# Fitting a nanobody to YgiN

The target is the quinol monooxygenase YgiN from Alphaproteobacteria, and the binder is a nanobody.

Target sequence: MITEIATVEIKPGTEQEFEAAVEKASAISGVPGNYGVQLHRSIQNPTRYRVMSRWESVAHHHAFRDSPQAQEYFALVGPFLMGTPEVEHTETVLATF

Starting nanobody: EVQLVESGGGLVEAGGSLRLSCVASGLDIGKHPMAWFRQVPGQEREFVSHISAKDGSTYYADSVKGRFTISRDNAKNAMYLQMNELKPDDTAVYYCAAFVFYDLDDGSEGFEIFWGQGTQVTVSS

The predicted pose of the binder on its target:
């Protein structure tokens, strides 16, 4: 179980539309090894978000990238992006909640 | 610089066939998942077909299954959409897309979507 953290900058003024697109895209079913997503908006810089996705493994996330589901996902959210998202894979080493 | 150029669109009567081409430059088409999308003015882009980078497996939207075939020729760096039994509802601008994932210098990963300019397909009744 790993957490993918994607840092995303969006076009100013499209925050509500982007959040709606992520919700719609996250409803796409049939994604092996995905256990859910949280969308976090930066309080200090409200056009910057973190998309936190739980995956069974990095390999499951990479397999998703090659899937038709990923293509629909990124076609929905892509119009709002500024620049390249930056993705890091992390493991939980401590959780108190 | 990555460029995707669609061609092969046009006017065709219902029941007819067209073959769309997408030629890439600045990108090895065989190393990335590729797709066809289509768009009617005033609507969102609609997924049409997908081809996997890993094993070349294909996937189709229900509305085109059995009528459309996606393929790829790595030697020509080109992707194709064979469209048979065309219907007026297939009228749209067709776009090819490449979904590119890459490593960044700090060990994180990035991604970018490249779209072509589109080619018009018009199916008359």
């Amino acid at each position: 179980m790993i957490t993918e953290i994607a840092t995303v900058e969006i076009k100013p003024g499209t925050e509500q539309e982007f959040e709606a697109a992520v919700e719609k895209a996250s409803a796409i079913s049939g994604v092996p090894g995905n256990y859910g997503v949280q969308l976090h908006r930066s309080i200090q810089n409200p056009t910057r978000y973190r998309v936190m996705s739980r995956w069974e493994s990095v390999a499951h996330h990479h397999a998703f990238r090659d899937s038709p589901q990923a293509q629909e996902y990124f076609a929905l959210v892509g119009p709002f992006l500024m620049g390249t998202p930056e993705v890091e894979h992390t493991e939980t080493v401590l959780a108190t909640f | 610089e990555v460029q995707l150029v669609e061609s092969g669109g046009g006017l065709v009567e219902a029941g007819g066939s067209l073959r769309l081409s997408c030629v890439a430059s600045g990108l090895d088409i065989g190393k990335h998942p590729m797709a066809w999308f289509r768009q009617v003015p005033g609507q969102e882009r609609e997924f049409v077909s997908h081809i996997s980078a890993k094993d070349g497996s294909t996937y189709y939207a229900d509305s085109v299954k059995g009528r459309f075939t996606i393929s790829r020729d790595n030697a020509k760096n080109a992707m194709y959409l064979q469209m048979n039994e065309l219907k007026p509802d297939d009228t749209a601008v067709y776009y090819c897309a490449a979904f590119v994932f890459y490593d960044l210098d700090d060990g994180s990963e990035g991604f970018e979507i490249f779209w072509g300019q589109g080619t018009q397909v018009t199916v008359s009744s």

The site combines a helical face, including target Arg65, Asp66, Gln71 and Phe74, with a loop and strand running from target Thr84 to His89. The binder's framework, CDR1 and CDR2 meet the helical face, while CDR3 spans both parts. Numbering is sequential along each chain, with no antibody scheme applied.

Every structure and binding effect here is computed, and none is measured. Each mutant is made from, and compared with, the current lead, meaning the best design so far. Swaps are always in the binder.

## The helical face around Gln71

The first mutant, A35Q/L104Y, changes Ala35, which grazes target Gln71, and Leu104, which rests against target Glu86. It is predicted to weaken binding greatly. Gln35 hydrogen-bonds to Gln71, but binder Met34 loses its backbone bond there, and Tyr104 leaves Glu86. Crowding at position 35 is one possible cause.

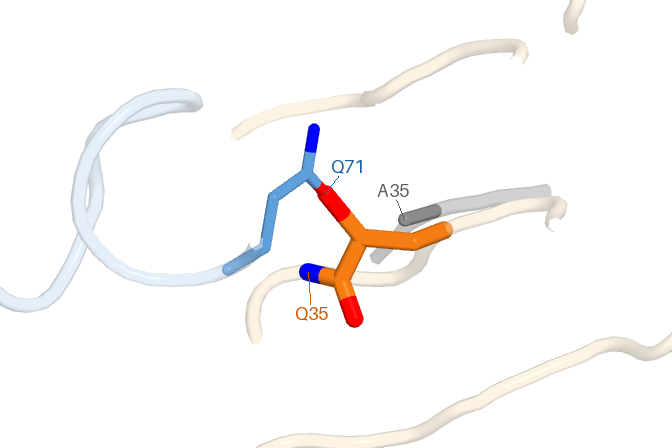
A35Q beside target Gln71, with the old side chain gray, the new one orange and the target blue. Each close-up shows one of several predicted models, with close polar atoms joined by dashes; the text counts only contacts that most of the models share.

F99L replaces a CDR3 ring lying against target Gln71 and Phe74. The predicted outcome is a gain of affinity, and this mutant becomes the current lead. Leu99 keeps Phe74 and reaches target Ala70, while binder Phe47 picks up Gln71. A smaller, branched hydrophobe probably fits this space better.

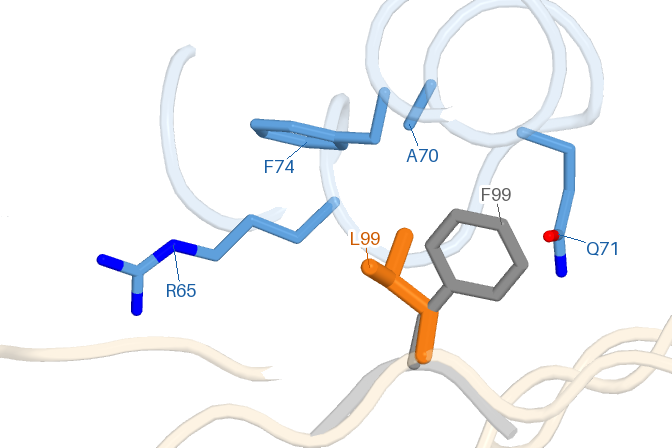
F99L among target Arg65, Ala70, Gln71 and Phe74.

P33N/S108T alters Pro33, which touches target Asp66 and bonds to Gln71 through its backbone, and Ser108, which skims the target strand. The binding outlook is likely very negative. Asn33 adds a bond to target Arg65's backbone and Thr108 meets target Glu88, but binder Ala53 and Lys54 lose their backbone bonds to Asp66. Proline's rigidity may help position the neighboring loop.

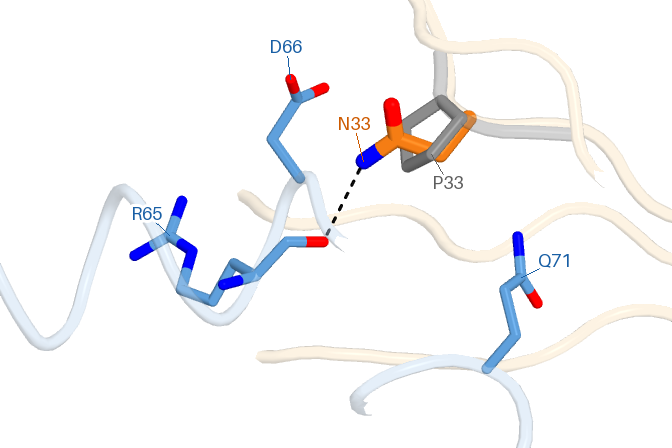
P33N with target Arg65, Asp66 and Gln71.

## Arg65 and the strand edge

In F101Y/E109D, the original Phe101 lies against target Arg65 and Phe74. Glu109 holds the target through a hydrogen bond to His62, a salt bridge to Arg65 and backbone pairing with Val87. The change hurts predicted binding. Tyr101 bonds to Arg65's backbone but leaves Phe74, and Asp109 keeps the salt bridge but loses His62, perhaps because it is too short.

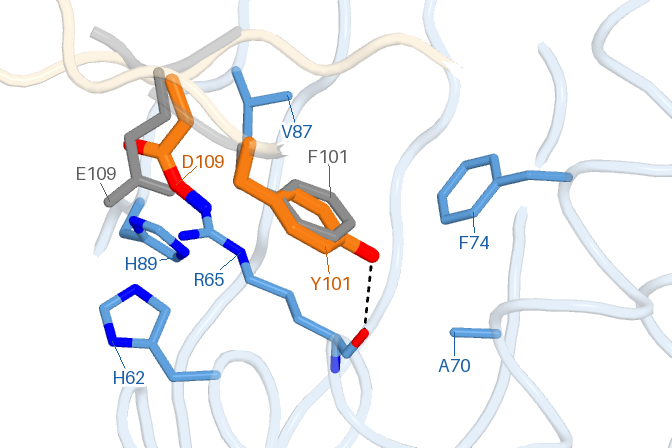
F101Y/E109D with target His62, Arg65, Phe74 and Val87.

Y59L/L104I swaps Tyr59, which covers target Pro68, and Leu104, beside target Glu86. Modelled engagement wanes. Both new residues keep those partners, though binder Phe47 and His50 lose touch with target Gln71. The contacts do not show which swap is responsible.

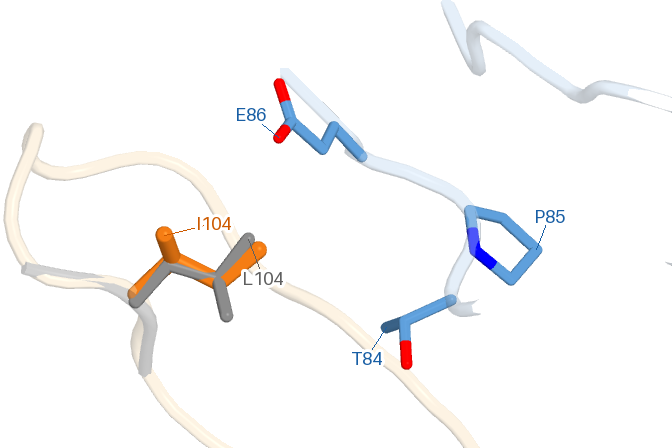
L104I beside target Thr84, Pro85 and Glu86.

S108K/E109A changes Ser108, at the fringe of the target strand, and Glu109, the partner of target His62 and Arg65. The calculation predicts weaker binding. Lys108 forms a salt bridge with target Glu86, while Ala109 retains only the backbone pairing. The new charge pair apparently cannot replace what glutamate supplies.

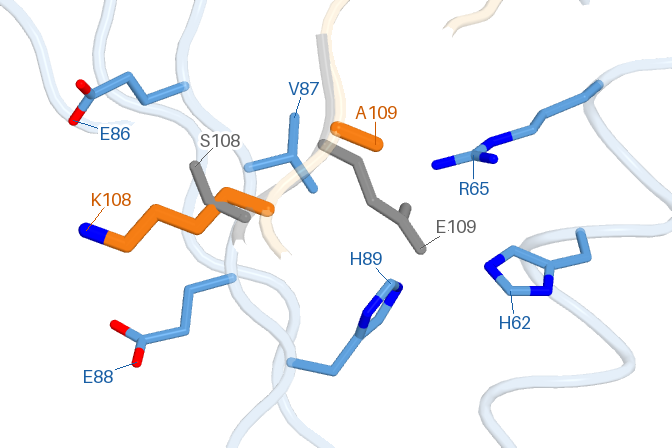
S108K/E109A with target His62, Arg65, Glu86 and Val87.

## Around Phe74

S57A/I113Q involves Ser57, which has no stable target contact, and Ile113, which leans on target Phe74. A gain of affinity is predicted, and both swaps join the current lead. Gln113 stays against Phe74 and adds hydrogen bonds to target Gln71's side chain and the backbones of Gln71 and Ala75. With Ala57 still making no lasting contact, the amide is the likelier contributor, although it is not tested alone.

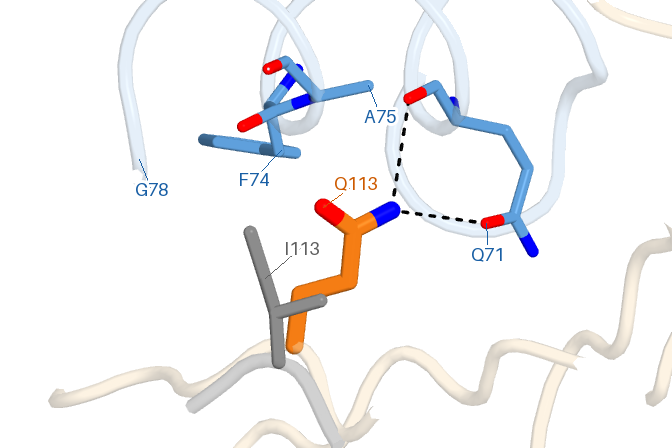
I113Q with target Gln71, Phe74, Ala75 and Gly78.

L99F/E109D changes Leu99, now against target Ala70, Gln71 and Phe74, and Glu109, bonded to target His62 and Arg65. The computed outlook is strongly negative. Phe99 loses Ala70, Asp109 loses His62, and binder Tyr102 leaves target Thr84. Two unfavorable swaps plausibly add up.

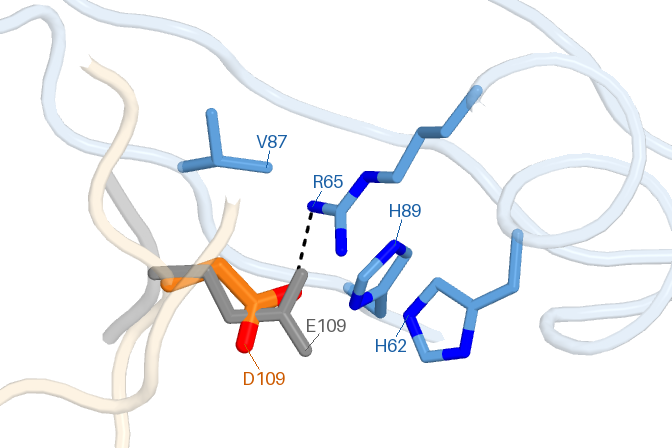
E109D with target His62, Arg65, Val87 and His89.

F101Q replaces the ring touching target Arg65 and Phe74. The change is neutral for predicted binding, so the current lead stays. Gln101 trades that packing for a hydrogen bond to Arg65, and binder Phe111 now also contacts Arg65, which may compensate.

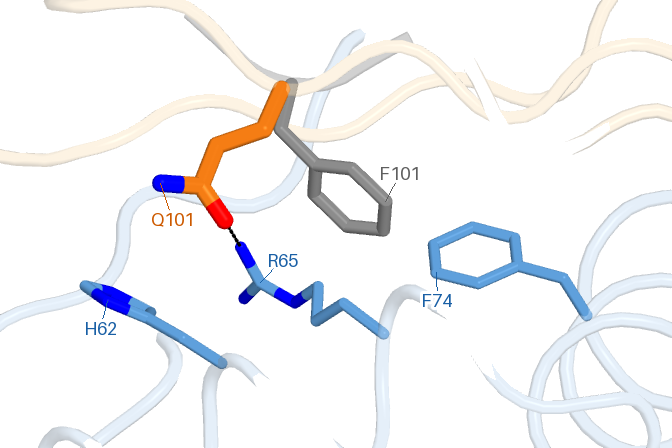
F101Q with target His62, Arg65 and Phe74.

## From Asp66 across to His62

A35M/S52R enlarges Ala35, now against target Gln71, and Ser52, which hydrogen-bonds to target Asp66. Modelled engagement falls sharply. Arg52 touches Asp66 without that bond. Met35 still meets Gln71, but binder Pro33 and Leu99 lose their contacts with it, again suggesting little room at position 35.

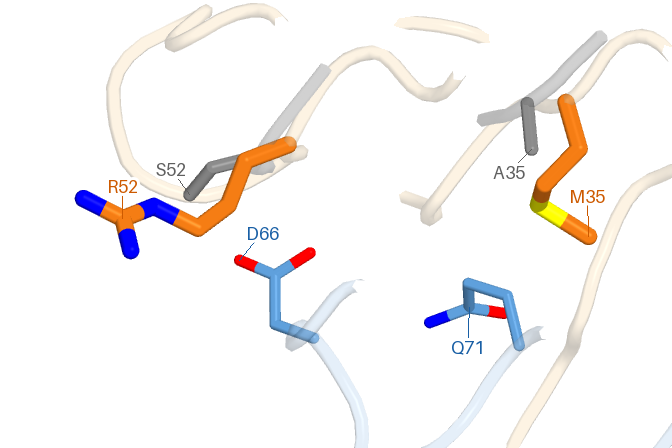
A35M/S52R with target Asp66 and Gln71.

F101Y, alone this time, adds a hydroxyl to the ring beside target Arg65 and Phe74. Binding is predicted to stay about the same, and the swap is not kept. Tyr101 exchanges Phe74 for a bond to Arg65's backbone. This points to E109D as the liability in F101Y/E109D, although the lead has since changed.

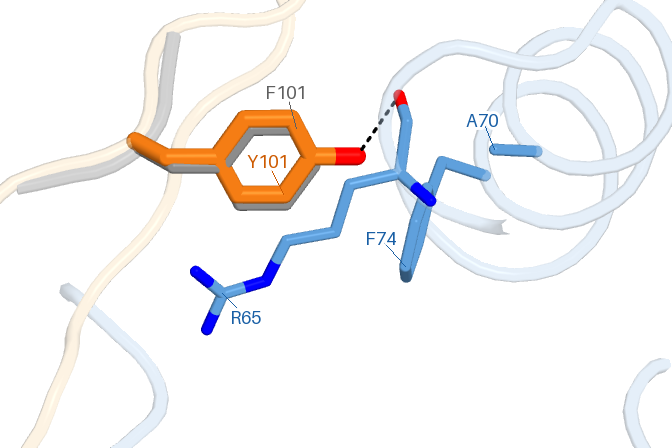
F101Y with target Arg65, Ala70 and Phe74.

Y102N/E109H replaces Tyr102, which touches and hydrogen-bonds to target Thr84, and Glu109, the link to target His62, Arg65 and Val87. The prediction is a loss of affinity. Neither new residue holds the target firmly. Binder Asp103 takes over the Arg65 salt bridge and binder Ser108 the Val87 pairing, but this rearrangement seems insufficient.

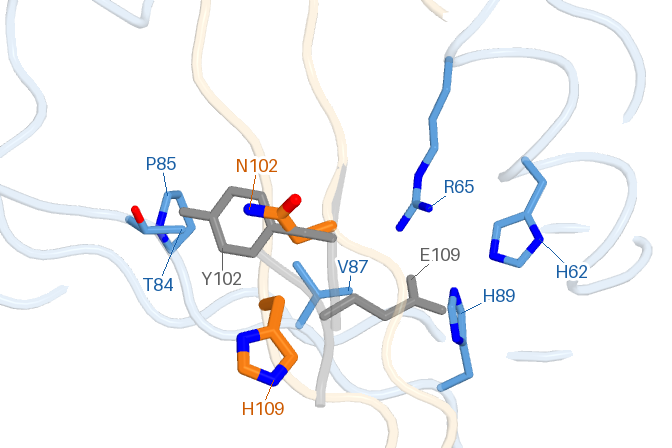
Y102N/E109H with target His62, Arg65, Thr84 and Val87.

P33S/L99R changes Pro33, next to target Asp66 and Gln71, and Leu99, set against target Ala70, Gln71 and Phe74. The expected effect on binding is strongly negative. Ser33 bonds to Asp66 and Arg99 to Gln71 and target Arg65's backbone, yet binder Phe101, Phe111 and Gln113 all shed contacts. Placing a charge in a largely hydrophobic spot may cost more than the bonds return.

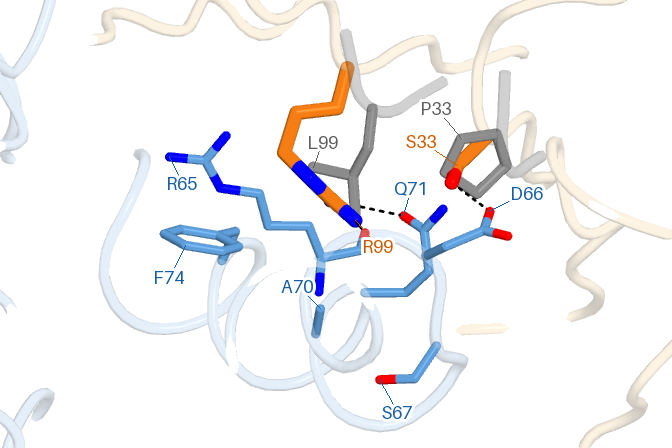
P33S/L99R with target Arg65, Asp66, Ala70, Gln71 and Phe74.

S52K/K54R alters Ser52 and Lys54, which bond to target Asp66 by side chain and backbone respectively. The change is computed to be neutral and is not carried forward. Lys52 merely touches Asp66, while Arg54 keeps the backbone bond. The serine's bond thus seems dispensable, which casts more suspicion on A35M in A35M/S52R.

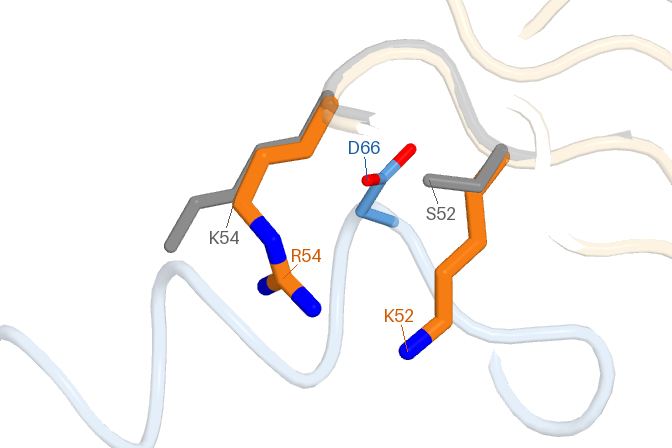
S52K/K54R beside target Asp66.

H50K/F101E replaces His50, which bonds to target Asp66's backbone and lies against Ser67, Pro68 and Gln71, and Phe101, beside target Arg65 and Phe74. Predicted engagement drops steeply. The mutant cannot be placed reliably on the target, so its contacts offer no explanation.

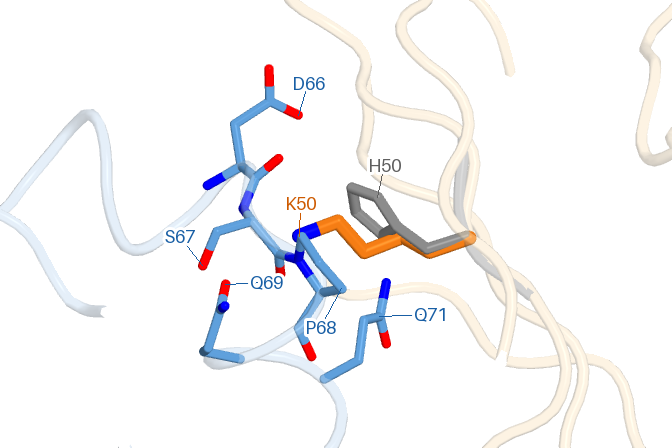
H50K laid onto the earlier design's pose, near target Asp66, Ser67, Pro68 and Gln71.

## CDR3 along Thr84 to Val87

G110V adds a side chain to a glycine that just brushes target Thr84 and Pro85. It is predicted to weaken binding. Val110 meets target Glu86, but binder Leu104 loses Glu86 and binder Tyr102 loses Thr84. The loop may need glycine's small size or backbone freedom.

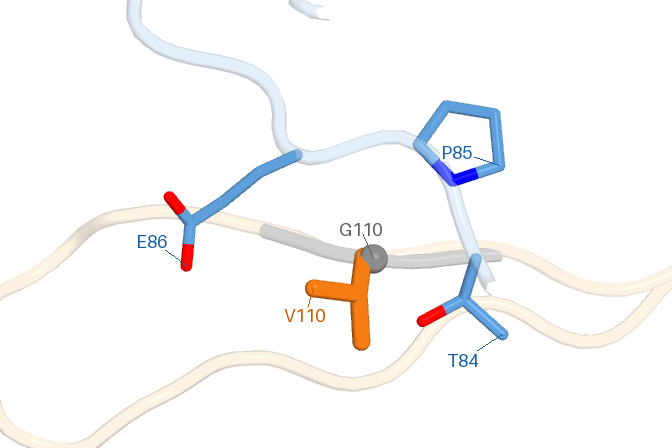
G110V with target Thr84, Pro85 and Glu86.

Y102W/D106N changes Tyr102, bonded to target Thr84, and Asp106, whose negative charge sits close to that of target Glu86. Predicted affinity rises, and the pair enters the current lead. Trp102 rests on Thr84 without the hydrogen bond, and Asn106 bonds to Glu86. Relief of repulsion is a plausible reason, though the larger ring may also contribute.

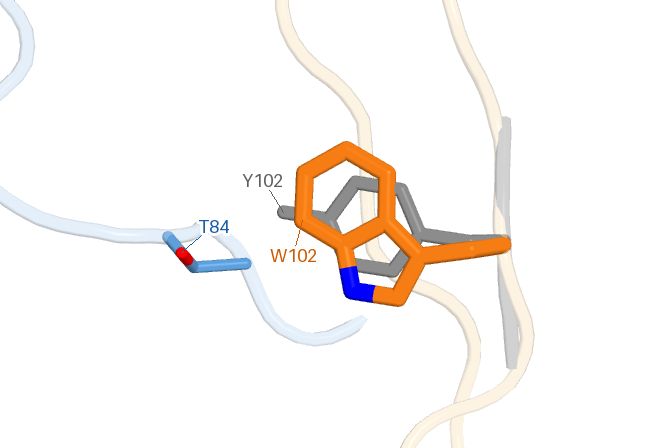
Y102W beside target Thr84.

E109R reverses the charge of the residue bonded to target His62, Arg65 and Val87. The modelled binding outlook is very poor. Arg109 keeps the backbone pairing but loses both side-chain interactions and brings a positive charge close to Arg65, probably turning attraction into repulsion.

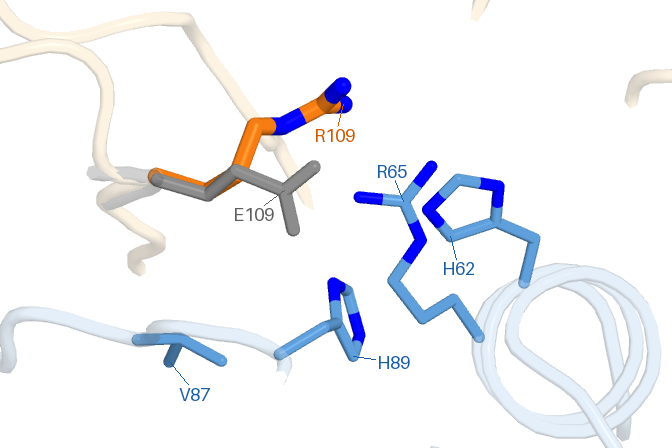
E109R with target His62, Arg65, Val87 and His89.

## The whole interface

The best design carries S57A/F99L/Y102W/D106N/I113Q. It is predicted to bind far better than the starting nanobody, and its interface is modelled with confidence.

Final nanobody: EVQLVESGGGLVEAGGSLRLSCVASGLDIGKHPMAWFRQVPGQEREFVSHISAKDGATYYADSVKGRFTISRDNAKNAMYLQMNELKPDDTAVYYCAALVFWDLDNGSEGFEQFWGQGTQVTVSS

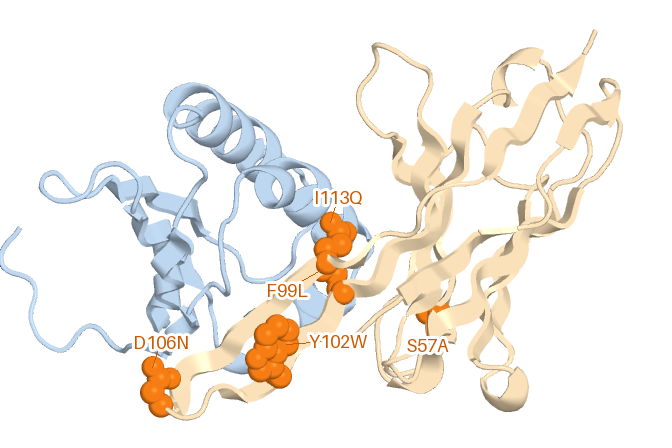
The final complex, with the target pale blue, the binder pale orange and side chains that differ from the start as orange spheres.

On the helical face, the predictions favor leucine at binder position 99, against target Ala70, Gln71 and Phe74. Paired swaps also suggest a hydrogen-bonding glutamine at 113, a small residue at 35, proline at 33 and, less certainly, histidine at 50. Binder position 101 accepts phenylalanine, tyrosine or glutamine, and 52 and 54 tolerate lysine and arginine together.

Along the strand, they favor glutamate at binder position 109, with the charge and reach to engage both target Arg65 and His62. They also favor glycine at 110 and, from paired swaps, an aromatic at 102 over target Thr84, with leucine at 104 and a neutral amide at 106 facing target Glu86. They argue against like charges near Arg65 or Glu86, bulk at binder positions 35 and 110, and new hydrogen bonds that come at the expense of the surrounding contacts.